The binder covers a surface with two parts: a helical patch bearing two neighbouring tryptophans and some basic side chains, and an adjoining stretch of strands and loops with tyrosines and acidic residues. This surface belongs to a leucine-rich repeat domain-containing protein from Gammaproteobacteria.

Target sequence, possibly one domain of the protein: MDNRKWWNQLDDNWKNVFNKAISIKGEPTDSDLEQIVNLQKLDCPDKNEISDLEPLSDLEPLRTLTNLQELDCSGNEISDLEPLRALTNLRELDCYKNQLSDLEPLRALTNLQTLDCSKNEIGWWNMRKFKKAVPNCEVYS

Starting design, a 78-residue minibinder: SPESLDDLSDEEKALFDEWMRMPATRARVDAEFGPPEEDPRGGDDRRIPRDLSEEDEEKLFRLFQVYLAEQRRAGRIQ

A model of the two together, with the target as the first chain:
Amino acid sequence: MDNRKWWNQLDDNWKNVFNKAISIKGEPTDSDLEQIVNLQKLDCPDKNEISDLEPLSDLEPLRTLTNLQELDCSGNEISDLEPLRALTNLRELDCYKNQLSDLEPLRALTNLQTLDCSKNEIGWWNMRKFKKAVPNCEVYS
Amino acid sequence: SPESLDDLSDEEKALFDEWMRMPATRARVDAEFGPPEEDPRGGDDRRIPRDLSEEDEEKLFRLFQVYLAEQRRAGRIQ
Repeated sequence: MDNRKWWNQLDDNWKNVFNKAISIKGEPTDSDLEQIVNLQKLDCPDKNEISDLEPLSDLEPLRTLTNLQELDCSGNEISDLEPLRALTNLRELDCYKNQLSDLEPLRALTNLQTLDCSKNEIGWWNMRKFKKAVPNCEVYS
Repeated sequence: SPESLDDLSDEEKALFDEWMRMPATRARVDAEFGPPEEDPRGGDDRRIPRDLSEEDEEKLFRLFQVYLAEQRRAGRIQ
């Protein structure tokens, strides 16, 4: 994927998230975009007292960030984790206080060591399937 | 009728999820298996779900069977 084409398809919320992640303002250079698509850690929580960003609901921008090891998307309005399915380097995921009901996209992420899915709507059966598939993951729910 | 948690129909699984959310059920389950571990970071609603052995899952199923029988007698499920 052309990094500039990928960037140009992002909404302003995601552009702000990524600019903050690498401490820049304005339009990223090609070198900045290379840094962004190779991120190992991304923080995009919404729950601060004052926020200029609307809550995130669509994780599609993350689908190709295959180097990602740590993701914090807590306090948003996320209901679909499918974009994370192929992020096999993920070790820590904080999706506290979202709108999740199905952890199925995470069941092949065998490197996942910590999952916070507290304050979602995940049923007992869905959680049981996840814990059986990723038994070494420490889960908060 | 089911003989284990693995034998529950989709309708019975949905009922199980409702049953597990009831405060009385949570109290009964905590009495049987101990309360869930708290997040060591403290002070919030974060909990570590219990790892139930096969024996523990059988005990949980027996608790649910009482509730399931009550729902059948009341005509709320088949």

Every structure and binding outcome here comes from prediction rather than experiment. At the start, the binder's opening loop and first and third helices surround target W124 and W125, while a long loop runs past target D116 and Y140. Each mutant is made from, and compared with, the reference, meaning the best design so far. All residues numbered above 78 are the target's.

The L5Q mutant underperforms the starting design in silico. L5, in the binder's opening loop, lies against target W124 and W125, and with glutamine there the model cannot place the binder confidently. A polar amide is probably a poor substitute for leucine against two indole rings.

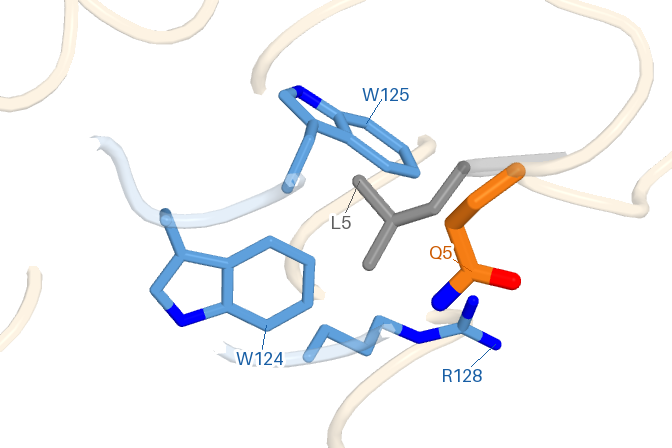
L5Q beside target W124, W125 and R128, with the old side chain in gray, the new one in orange and target residues in blue. Only one of the repeated predictions is pictured each time, with dashes for its possible hydrogen bonds; the text goes by what most predictions agree on, which may be fewer bonds.

K13W is predicted to be very harmful. K13, in the first helix, rests against target W125 and hydrogen-bonds to it through the binder backbone. The mutant has no reliable bound arrangement, perhaps because a bulky ring cannot fit where the slender lysine does.

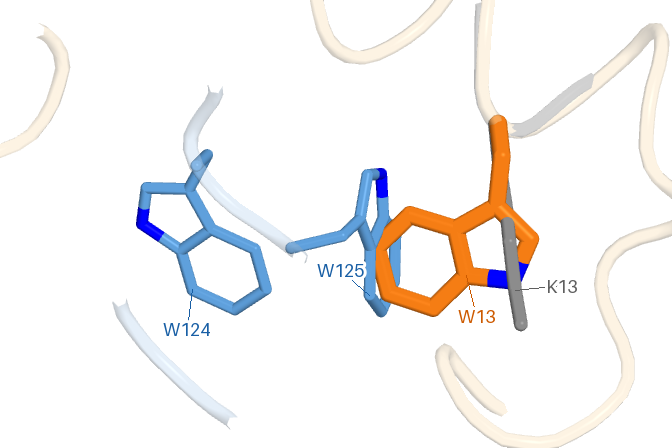
K13W, laid onto the reference pose, with target W124 and W125.

Together, L5F, D6W and E57F make binding far less likely, by the model. They replace the leucine on the target tryptophans and both acids that form salt bridges with target R128, and no convincing complex emerges. Lost charge pairing and added bulk are both plausible causes.

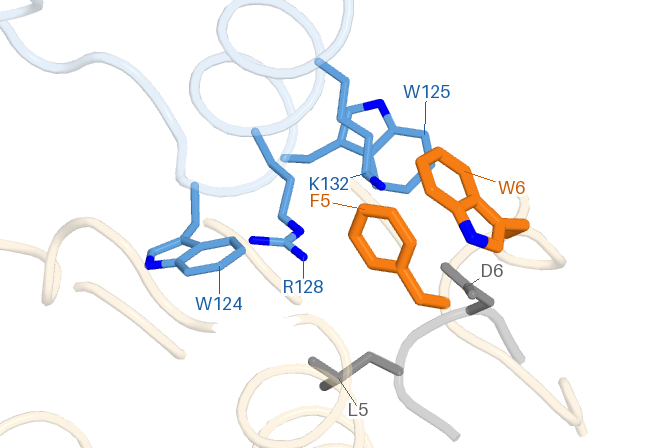
L5F and D6W with target W124, W125, R128 and K132.

Combining F16M, D51V and L52Y gives a far better predicted binder, which becomes the reference. In the first helix, M16 keeps the contacts with both target tryptophans. In the long loop, V51 gives up a salt bridge to target K131, while Y52 settles against W124, which leucine only grazed. Binder D17 also gains a hydrogen bond to the W125 backbone, M20 reaches W124, and R41 meets Y140. Fuller enclosure of the tryptophans may explain the gain, though no single mutation can take the credit.

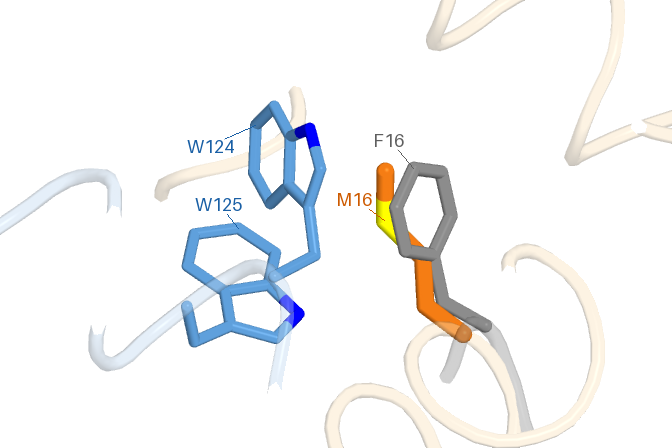
F16M with target W124 and W125.

A mutant carrying I48K, E58Q and V66P outperforms this reference in silico, and all three mutations are carried forward. Loop residue K48 still lies on target Y140 and adds a salt bridge to E138, although binder R41 leaves Y140. Lysine suits such a site, offering a hydrocarbon stem to the ring and a charged tip to the acid. Positions 58 and 66, in the third helix, make no lasting target contact before or after, but indirect effects cannot be excluded.

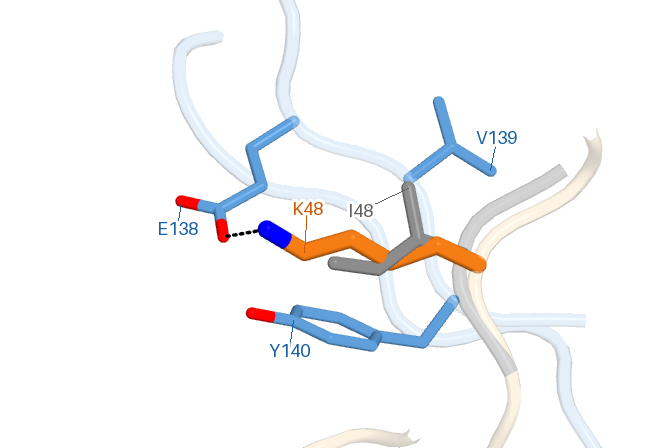
I48K with target E138, V139 and Y140.

D45N is predicted to be harmless but no help, so the reference keeps D45. This loop aspartate touches target Y96 and K119, whereas asparagine touches only K119, and binder R46 loses its contact with S118. Neither those lost contacts nor the negative charge seems essential.

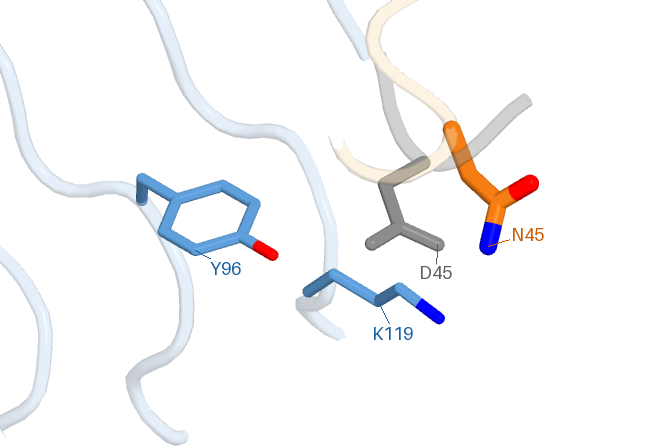
D45N with target Y96 and K119.

R41K leaves predicted binding about the same and is not adopted. The loop arginine forms a salt bridge with target D116, while lysine finds no stable partner. That bridge may be dispensable because binder R46 also pairs with D116.

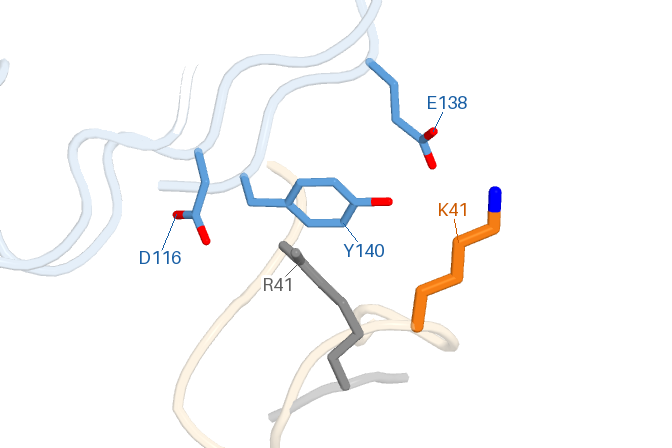
R41K with target D116, E138 and Y140.

The combination of K13V, D17W and K48F is expected to hurt badly. In the reference, K13 holds target W125, D17 hydrogen-bonds to the backbone of W124 and W125, and K48 pairs with E138. The model cannot settle on a placement for the mutant. Tryptophan cannot accept hydrogen bonds as aspartate does, and phenylalanine cannot form a salt bridge, so several losses may add up.

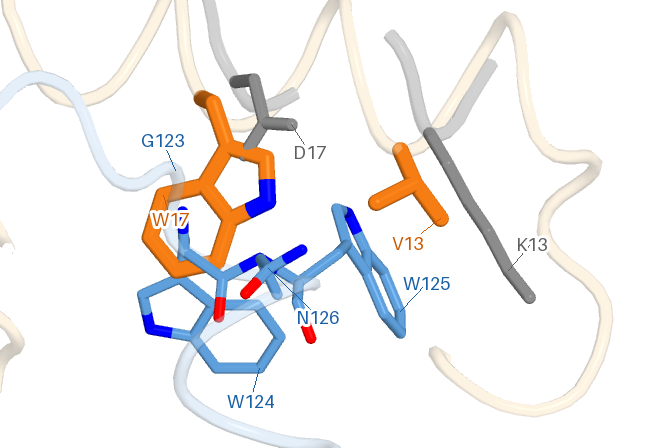
D17W and K13V, laid onto the reference pose, with target G123, W124, W125 and N126.

L5E makes a much poorer predicted binder. Glutamate stays against target W125 but loses W124, and it forms a salt bridge with R128 as binder D6 loses its own. A new contact between binder F61 and W125 does not compensate. The mutant apparently trades one bridge for another while sacrificing hydrophobic cover, which agrees with L5Q in suggesting that this position needs a nonpolar side chain.

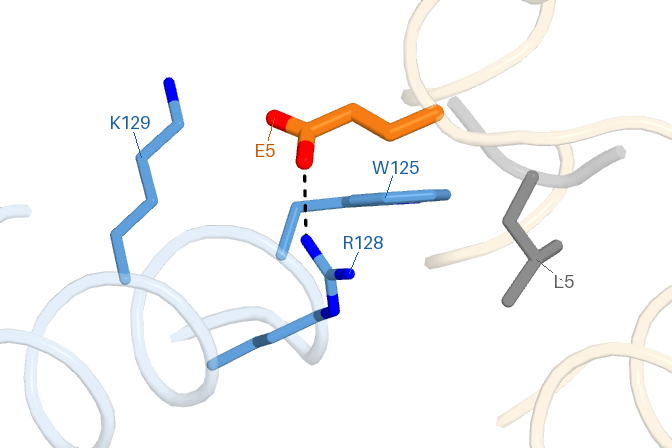
L5E, with the old binder laid onto the new pose, beside target W125, R128 and K129.

With K13R, D17S and Y52G, the design is less likely to bind, by the model. R13 preserves the contacts with target W125 but brings its positive charge near R128. S17 loses the hydrogen bonds to the target backbone, and G52 has no ring to lay on W124. The binder shifts and picks up other contacts, including V51 with W124, but these seem insufficient to offset the losses.

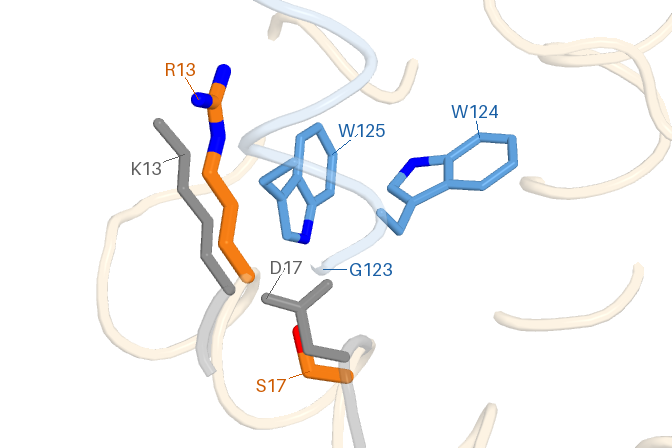
K13R and D17S with target G123, W124 and W125.

The mutant with D17L, R41E and L60I underperforms severely in silico. L17 touches both target tryptophans but cannot hydrogen-bond to their backbone. E41 loses the bridge to target D116, and I60, in the third helix, only brushes W124, where leucine sat snugly. Since R41K loses the same bridge at little cost, suspicion falls on positions 17 and 60, although an acid at 41 could also be repelled by the target's acids.

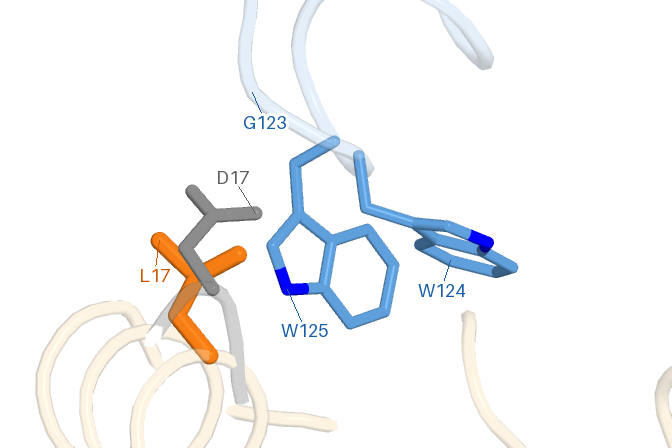
D17L with target G123, W124 and W125.

P49V is predicted to be helpful and joins the reference. Valine keeps this loop position's contacts with target M127, K131 and V139, adds S141, and forms a backbone-to-backbone hydrogen bond with V139. Proline has no amide hydrogen to donate, so replacing it probably lets the loop fasten onto the target strand. Binder R41 also gains a salt bridge with D94.

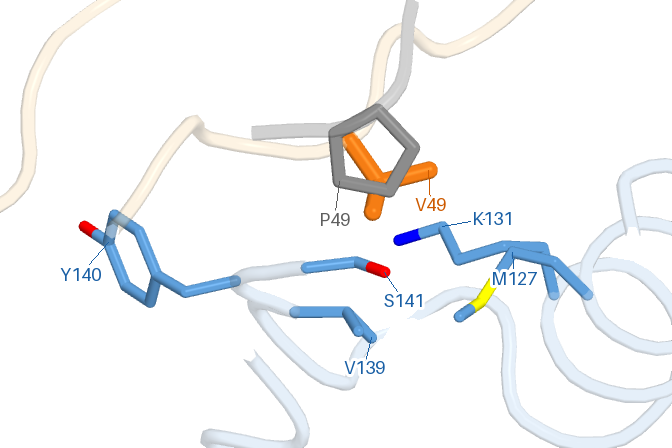
P49V with target M127, K131, V139, Y140 and S141.

The charge reversal R62E makes no appreciable difference in silico and is left behind. Neither side chain at this third-helix position engages the target steadily, which probably explains the tolerance.

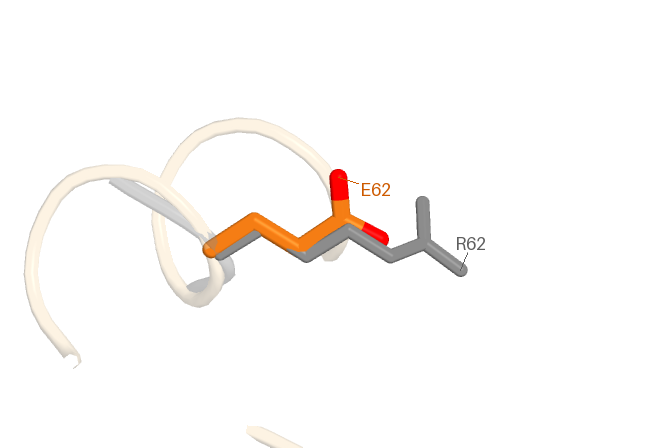
R62E, with no target residue close enough to be drawn.

K48R is expected neither to help nor to hurt, and lysine stays. Arginine reproduces both the contact with target Y140 and the salt bridge to E138, suggesting that either long, basic side chain will serve.

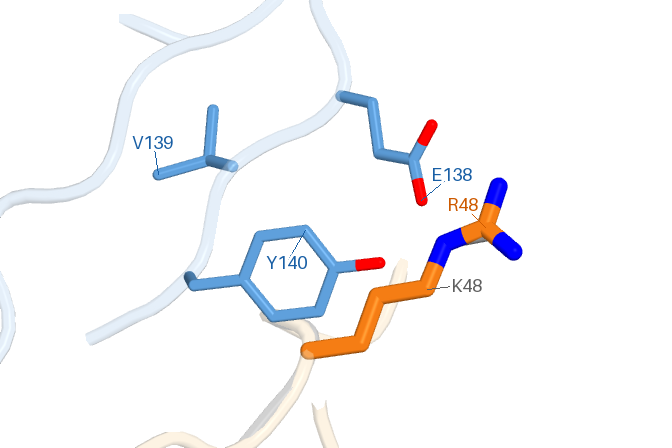
K48R with target E138, V139 and Y140.

When K48R comes with V49G and Y52G, the result is a poorer predicted binder. R48 retains its partners, but G49 lets go of target M127, K131, V139 and S141, and G52 releases W124. As K48R alone is neutral, the glycines are the likely cause. Glycine has an amide hydrogen, yet the bond to V139 disappears, so valine's side chain may be what holds the backbone in place.

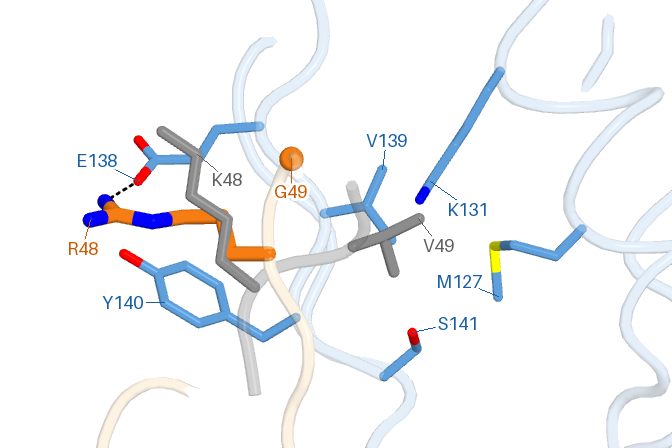
K48R and V49G with target M127, K131, E138, V139, Y140 and S141.

K13I, M20V and E57F together are predicted to be strongly harmful. I13 still touches target W125 but loses its hydrogen bond, and V20 remains on W124. F57 lies against W124, M127 and R128, at the expense of the salt bridge to R128. The binder shifts, and its L8, M16 and D17 all lose interactions with W125. The new aromatic contacts apparently cannot make up for this loosened hold, though the blame cannot be assigned to one mutation.

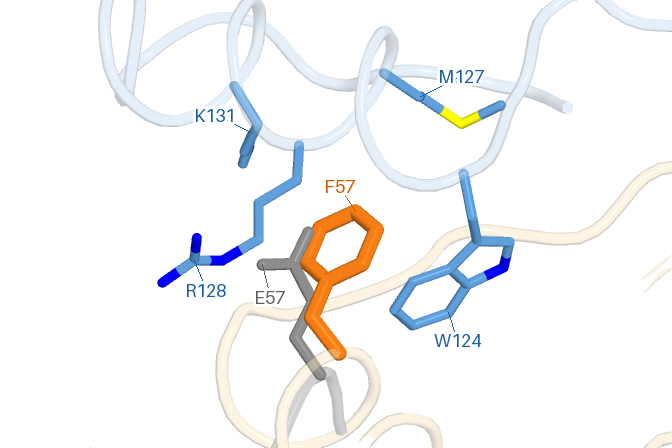
E57F, with the old binder laid onto the new pose, beside target W124, M127, R128 and K131.

The best design overall carries F16M, I48K, P49V, D51V, L52Y, E58Q and V66P. It is a far better predicted binder than the start, with a confidently modelled interface.

Final sequence: SPESLDDLSDEEKALMDEWMRMPATRARVDAEFGPPEEDPRGGDDRRKVRVYSEEDEQKLFRLFQPYLAEQRRAGRIQ

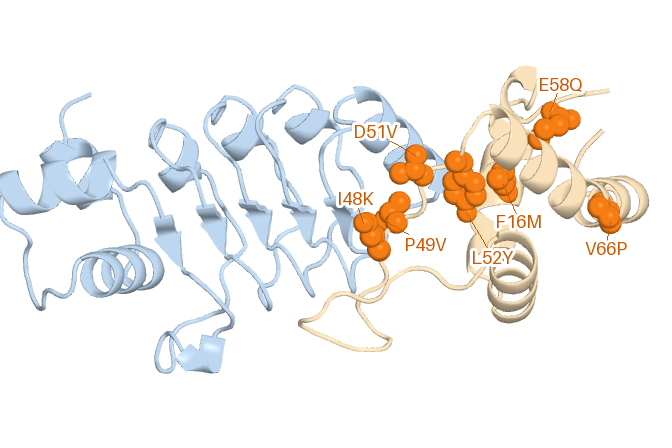
The final complex, with the target in pale blue, the binder in pale orange and side chains that differ from the start as orange spheres.

The predictions favor a binder that wraps target W124 and W125 in well-fitted, largely nonpolar side chains, here L5, L8, M16, M20, Y52 and L60, along with the stem of K13. They favor polar anchors around that core: an aspartate at binder position 17 for the backbone of the tryptophans, and acids at 6 and 57 for target R128. Along the target strand, they prefer lysine or arginine at 48 for E138 and Y140, and a residue such as valine at 49, which offers V139 both a side-chain contact and a backbone hydrogen bond.

Binder positions 41, 45 and 62 tolerate the single mutations tried. The predictions argue against a polar residue at 5 or tryptophan at 13 and, on the less direct evidence of combined mutations, against replacing D17, swapping the acids near target R128 for aromatics, or trimming positions 49 and 52 to glycine.